A minibinder against adenine phosphoribosyltransferase

The starting design was a 63-residue minibinder, two helices joined by a loop, set against adenine phosphoribosyltransferase from the Bacteroidota/Chlorobiota group.

Target sequence: MNYKDYIDNVQDYPHKGILFRDIQPLLSNYEIFSSAISDMMKLIDIDNADYLIGIESRGFIFSSSMALKSGLGNKMIRKKGKLPNKQIVSLSYNTEYSSDTIEMKYGSGKVIIVDDVYATGGTMKASIQLAIKAGFEVIDTICLIDIGLMKKHKTKCLIYY

Starting design: GLEGFSEEEIEKAKEYLKLAAEYGYDPTDEEKEKFQEIFEALVEEEEEEFDEEFEEELEEEEN

The two are predicted to dock like this:
Amino acid sequence: MNYKDYIDNVQDYPHKGILFRDIQPLLSNYEIFSSAISDMMKLIDIDNADYLIGIESRGFIFSSSMALKSGLGNKMIRKKGKLPNKQIVSLSYNTEYSSDTIEMKYGSGKVIIVDDVYATGGTMKASIQLAIKAGFEVIDTICLIDIGLMKKHKTKCLIYY
Amino acid sequence: GLEGFSEEEIEKAKEYLKLAAEYGYDPTDEEKEKFQEIFEALVEEEEEEFDEEFEEELEEEEN
């Protein structure tokens, strides 16, 4: 399966110097989408996980699909203000180029964290620490796409640019 | 590090990192080649700062 055939690359969108990688063709084709989810599940230690955790918003697509195929529960990491302020843990991070606050509910068990794109790794690193703070054991991490911005990292990906 | 790069280069690299981190927007191969060393230096520095702050939070919660 050549998944790159189902990603539309739009040069200089939204701005010059950017290559927008549109995953809509992958998502909208059942055979390709189903295959991508199955292949992602083969890369991770899913048999030892209790839950999948999706990172808001596009991570939800992949974590929920994996949860349904594997029979696992699905959980969310959300942006600040999206969860009721009740039994949640938060983590803020600020860099020279980015800032964000993410939240999730307390829990326990072994989890795999899922997102759509691995860029700098900052979101995934913050999500791992948030999940630990929430009471989970993070046993694996995966994204659909590695855009090739960082040479080395530990997050597994299906598609490498 | 960041020694040897202009403020303009560093600021442009930060803009690309912000777009990539927030939206998953991929700099073109030409821009990646141009800014790769700055990308790695900035991300490495922020990872070190993040790890230090997180360890401090865990210690405070245990105490």
């Amino acid at each position: 399966m050549n998944y790159k055939d189902y990603i539309d690359n739009v040069q200089d969108y939204p701005h010059k110097g950017i290559l927008f990688r549109d995953i809509q063709p992958l998502l909208s084709n059942y055979e390709i989408f189903s295959s991508a989810i199955s292949d992602m599940m083969k890369l991770i230690d899913i048999d030892n996980a209790d839950y999948l955790i999706g990172i808001e918003s596009r991570g939800f697509i992949f974590s929920s699909s994996m949860a349904l195929k594997s029979g696992l529960g699905n959980k969310m990491i959300r942006k600040k203000g999206k969860l009721p302020n009740k039994q949640i843990v938060s983590l803020s991070y600020n860099t020279e180029y980015s800032s964000d606050t993410i939240e999730m509910k307390y829990g326990s068990g072994k989890v795999i964290i899922v997102d759509d794109v691995y860029a700098t790794g900052g979101t995934m690193k913050a999500s791992i620490q948030l999940a630990i703070k929430a009471g989970f054991e993070v046993i694996d991490t995966i994204c659909l796409i590695d855009i090739g911005l960082m040479k080395k990292h530990k997050t597994k990906c299906l598609i490498y640019y | 590090g960041l020694e040897g790069f202009s403020e303009e280069e560093i600021e442009k690299a930060k803009e690309y990192l912000k777009l990539a981190a927030e939206y998953g927007y991929d700099p073109t191969d030409e821009e990646k080649e141009k800014f790769q060393e700055i990308f790695e230096a900035l991300v490495e520095e922020e990872e070190e700062e993040f790890d230090e702050e997180f360890e401090e939070e865990l210690e405070e919660e245990e105490n």

The binder's first helix lay against target Ile18, Glu96, Tyr97 and Leu149. Its loop made backbone hydrogen bonds with target Gly17 and Leu19, and its second helix ran from target Leu149 to the target helix bearing Lys125, Gln129 and Lys133. All structures and outcomes here were computed, and none was measured. Each mutant was made from, and compared with, the best design so far, called the parent sequence.

1. The Lys32Arg mutant, set against the parent sequence, was a weaker predicted binder. In the second helix, arginine kept lysine's hydrogen bond to the backbone of target Ile147 and added one to Gly148, but still sat near the like charge of target Arg21. Binder Glu47 also lost its packing against target Lys125. The extra hydrogen bond brought no net benefit, and lysine stayed.

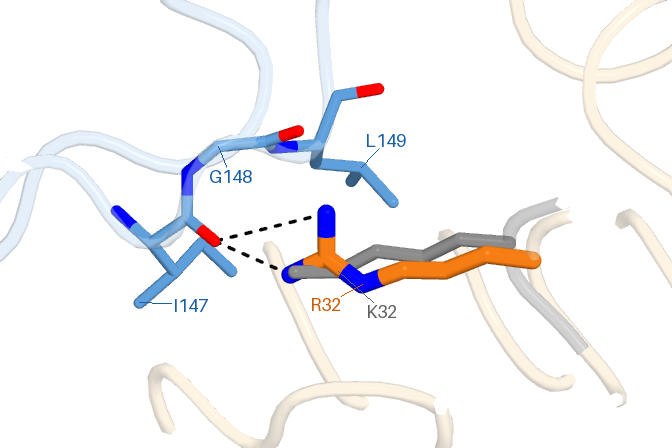
Lys32Arg beside target Ile147, Gly148 and Leu149, with the old side chain gray, the new one orange and target residues blue. In every panel, a dashed line is a polar contact in that particular model; the discussion ignores those that don't recur across predictions.

2. For Tyr25Glu, the predicted binding verdict was strongly unfavorable. The loop tyrosine had rested on target Pro14, Ile18 and Phe20, whereas glutamate only grazed Ile18 and Ile147. A charged side chain was probably a poor substitute for a ring on this hydrophobic patch.

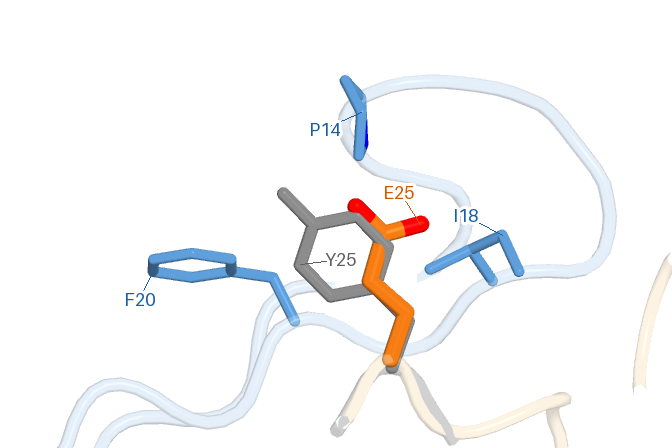
Tyr25Glu beside target Pro14, Ile18 and Phe20.

3. The Tyr16Leu mutant was scored, and the computed verdict was inconsequential. In the first helix, tyrosine had leaned on target Ile18, while leucine only brushed Gly17 and Ile18. That packing seemed to contribute little, and the parent sequence stood.

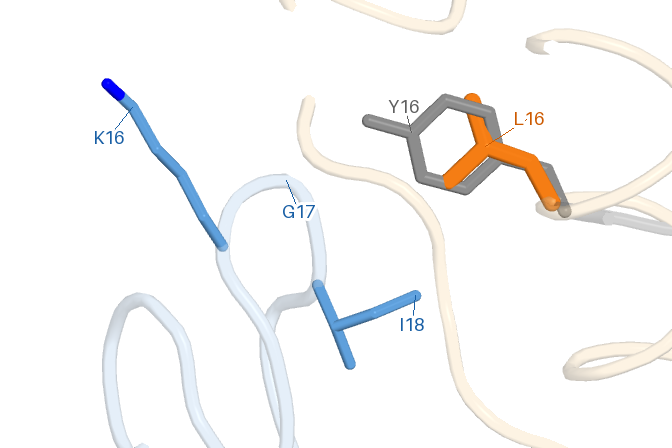
Tyr16Leu near target Lys16, Gly17 and Ile18.

4. Leu17Ala was flagged as much looser in predicted binding than the parent sequence. From the first helix, leucine had bridged target Tyr97 and Leu149, but alanine reached only Tyr97. The short side chain probably left a hydrophobic gap between these target loops.

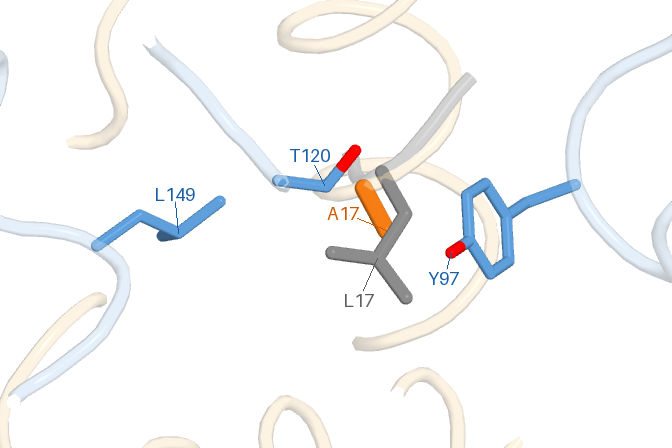
Leu17Ala among target Tyr97, Thr120 and Leu149.

5. Three edits were made together: Tyr16His, Lys32Gln and Phe54Leu. The outcome for predicted binding was a steep decline. The old residues had touched target Ile18, the Ile147 loop, and Leu91 and Gln129, respectively. The mutant could not be placed reliably on the target, so its contacts offered no explanation and no single edit could be blamed.

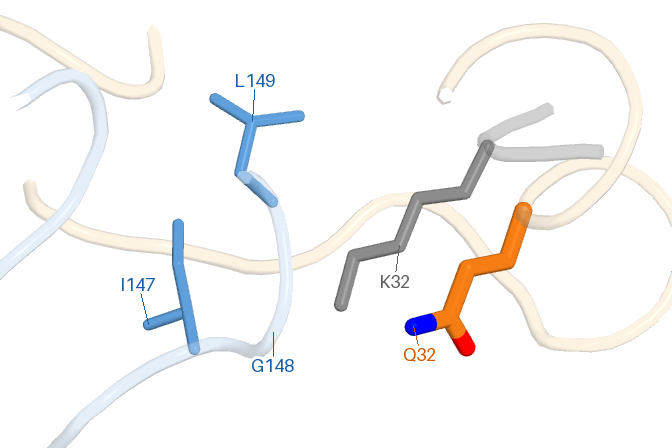
Lys32Gln near target Ile147, Gly148 and Leu149.

6. The Glu22Lys mutant's modelled binding paralleled that of the parent sequence. This first-helix glutamate had scarcely reached target Ser98, and lysine found no lasting partner, which may explain why charge reversal was tolerated. Binder Leu42 gained packing against target Tyr97, but the edit was not kept.

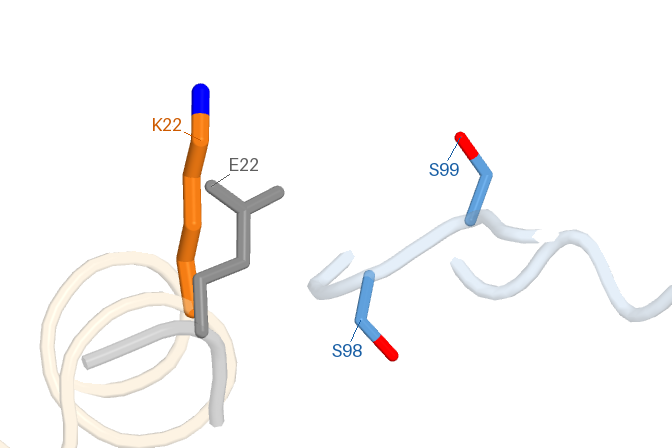
Glu22Lys near target Ser98 and Ser99.

7. The Lys14Glu mutant was predicted to be a weaker binder than the parent sequence. The first-helix lysine had lain against target Glu96 and Tyr97, forming a salt bridge with Glu96. Glutamate lost those contacts and put a negative charge beside that acid, probably turning attraction into repulsion.

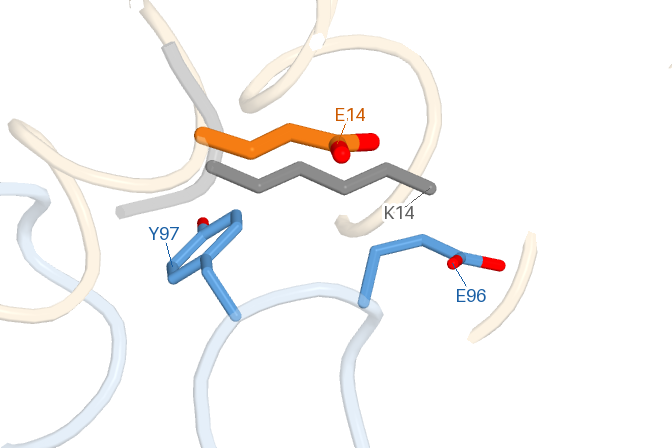
Lys14Glu beside target Glu96 and Tyr97.

8. For Ala20Leu, Glu22His and Glu61Pro together, the computed verdict was strongly unfavorable. Leucine pressed against target Ala119 and Ile147, which alanine had only skimmed, histidine grazed target Tyr97, and proline gave up a salt bridge to target Lys133. Binder Leu19 and Pro27 lost their packing on target Ile18 and Leu149, respectively. Bulk at position 20 may have displaced them, but no edit was tested alone.

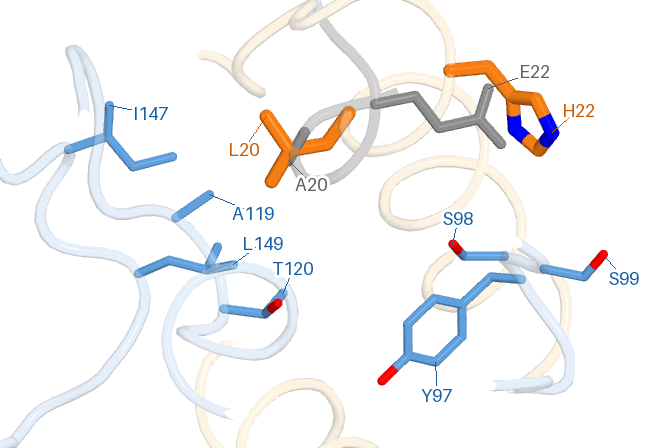
Ala20Leu and Glu22His near target Tyr97, Ser98, Ala119 and Ile147.

9. Scoring Asp26Ser gave a prediction of no real consequence. Serine kept the loop's backbone hydrogen bond with target Leu19 and its packing on Ile147, but lost the salt bridge to target Arg21. Binder Glu31 also came off target Gly17. The salt bridge appeared dispensable, although aspartate remained in the parent sequence.

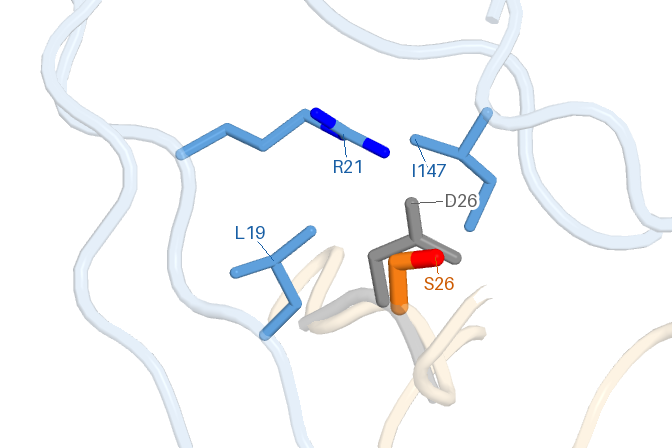
Asp26Ser beside target Leu19, Arg21 and Ile147.

10. Glu57Arg was flagged as probably indistinguishable from the parent sequence in modelled binding. Late in the second helix, a salt bridge to target Lys133 gave way to a glancing contact with target Leu91. This peripheral charge pair seemed to add little, and the edit was set aside.

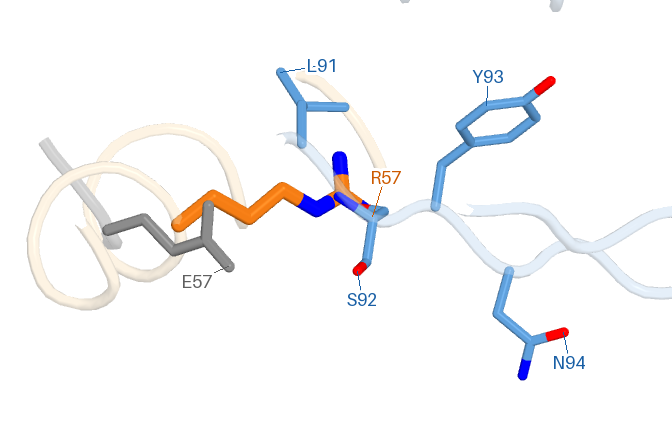
Glu57Arg near target Leu91, Ser92, Tyr93 and Asn94, with the old binder laid onto the new pose.

11. The binder received Leu17Ile, Tyr23Gln and Leu42Phe, and predicted binding declined. Isoleucine held target Tyr97 but lost Leu149. Glutamine, like the tyrosine before it, hardly met target Arg58, while phenylalanine made fuller contact with target Tyr97. The broken bridge echoed Leu17Ala and was a plausible cause, though not an isolated one.

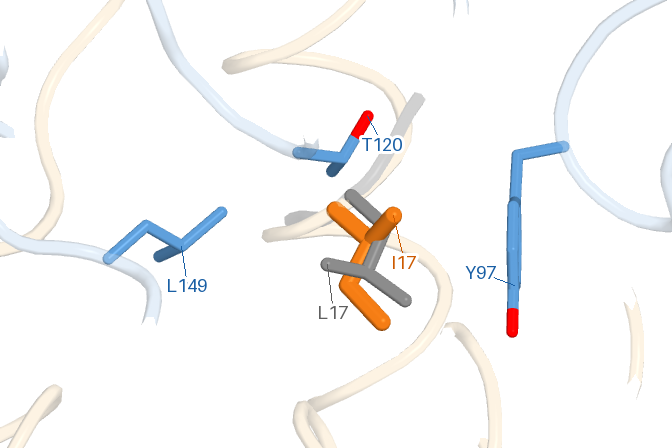
Leu17Ile among target Tyr97, Thr120 and Leu149.

12. The Glu57Pro mutant's computed binding roughly matched that of the parent sequence, which was retained. The salt bridge to target Lys133 disappeared, and binder Phe50 came away from target Leu91 and Tyr93. Proline usually disrupts helices, but was perhaps tolerated this near the chain's end.

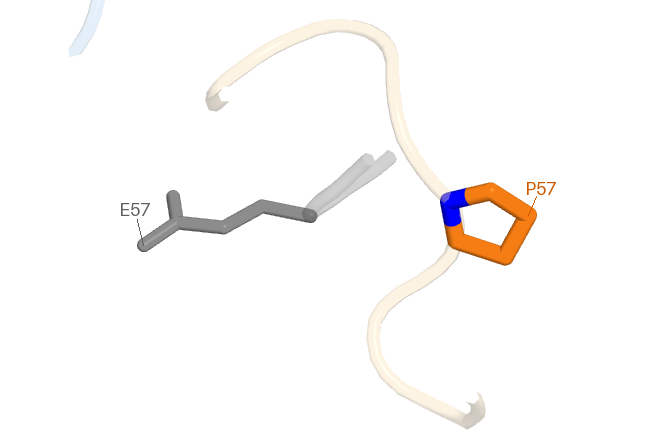
Glu57Pro, with the old binder laid onto the new pose and no target residue close enough to draw.

13. The Leu17Gly mutant, set against the parent sequence, was a far weaker predicted binder. No dependable bound arrangement emerged. Glycine removed the side chain that had spanned target Tyr97 and Leu149, and its flexibility may also have loosened the first helix.

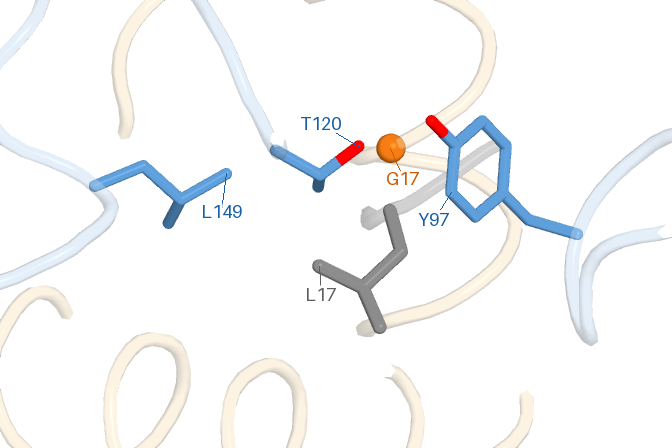
Leu17Gly among target Tyr97, Thr120 and Leu149.

14. For Leu17Val, Asp26Tyr and Asp51Leu, the predicted verdict was strongly unfavorable. The edits shortened the bridging leucine and removed the acids paired with target Arg21 and Lys125. The mutant's placement was too uncertain to read new contacts or divide the blame.

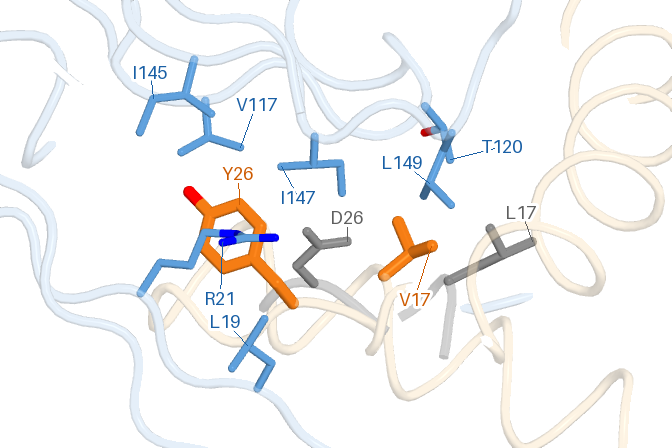
Asp26Tyr and Leu17Val near target Leu19, Arg21, Thr120, Ile147 and Leu149.

15. The Phe50His mutant scored as inconsequential for predicted binding and was not kept. In the second helix, phenylalanine had covered target Leu91, Tyr93, Lys125, Ala126 and Gln129. Histidine packed only against Tyr93, but both it and binder Asp51 formed hydrogen bonds to target Gln129, and binder Phe54 reached target Ile132. These gains may have offset the lost packing.

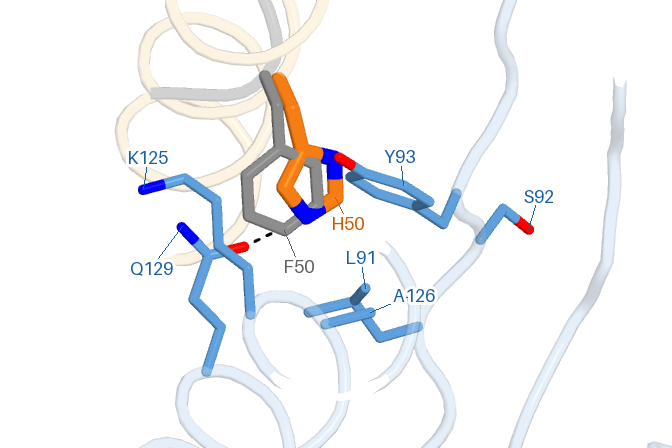
Phe50His among target Leu91, Tyr93, Lys125, Ala126 and Gln129.

16. The combination of Glu15Ile, Leu19Tyr and Pro27Val was flagged as tighter in predicted binding than the parent sequence. Position 15 had no stable target contact before or after, and valine lay against target Leu149 as proline had. The new first-helix tyrosine kept leucine's contact with target Ile18, extended to Pro14 and His15, and hydrogen-bonded to His15. Binder Glu22, Asp26 and Thr28 gained contacts with target Ser98, Leu19 and Gln11, respectively, while binder Thr28, Glu31 and Glu47 lost those with target Ile18, Gly17 and Lys125. Tyrosine's longer reach was a plausible explanation, but its share was not isolated. All three edits were carried forward.

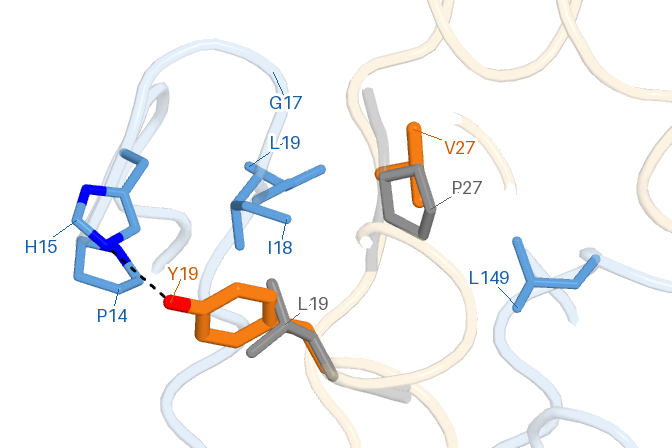
Leu19Tyr and Pro27Val near target Pro14, His15, Ile18 and Leu149.

17. The edit Phe50Met was made to the new parent sequence, and predicted binding improved. Methionine gave up target Leu91, kept packing on Tyr93, Lys125 and Ala126, and made a backbone hydrogen bond to target Gln129. Binder Glu47 regained target Lys125, and binder Phe54 reached target Ile132. A flexible, nonpolar side chain may have allowed these contacts while preserving packing that histidine had lost, though histidine was tried in the earlier parent sequence. The edit was kept.

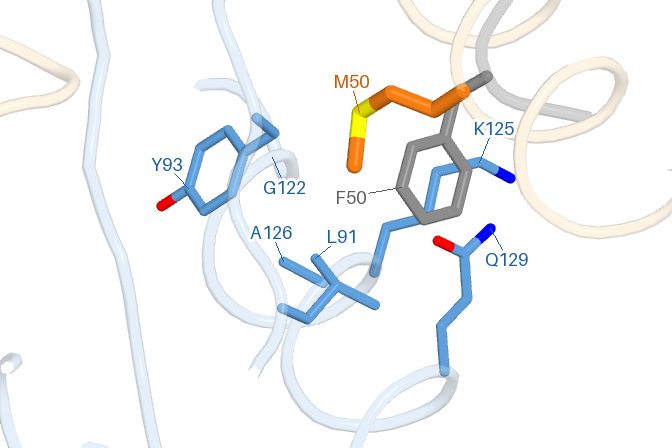
Phe50Met among target Leu91, Tyr93, Lys125, Ala126 and Gln129.

The best design carried Glu15Ile, Leu19Tyr, Pro27Val and Phe50Met. Its predicted binding was far better than that of the starting design, and its interface was modelled with confidence.

Final design: GLEGFSEEEIEKAKIYLKYAAEYGYDVTDEEKEKFQEIFEALVEEEEEEMDEEFEEELEEEEN

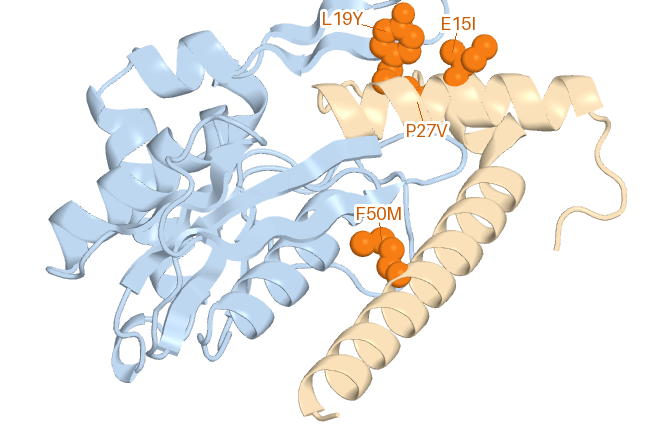
The final complex, with the target pale blue, the binder pale orange and side chains that differ from the start as orange spheres.

Against this target, the predictions favored well-fitted hydrophobic contacts, most clearly binder Leu17 between target Tyr97 and Leu149, and binder Tyr25 on target Pro14, Ile18 and Phe20. They preferred methionine at binder position 50, between target Tyr93 and the Lys125 helix. Binder Tyr19, reaching target His15, was favored in company with Ile15 and Val27. Lysine was preferred over glutamate at position 14, opposite target Glu96, and over arginine at 32. Binder positions 16, 22, 26 and 57 tolerated the single edits tried. The predictions argued against shrinking Leu17, placing an acid at 14 or 25 and, less certainly, putting a beta-branched residue at 17 or extra bulk at 20.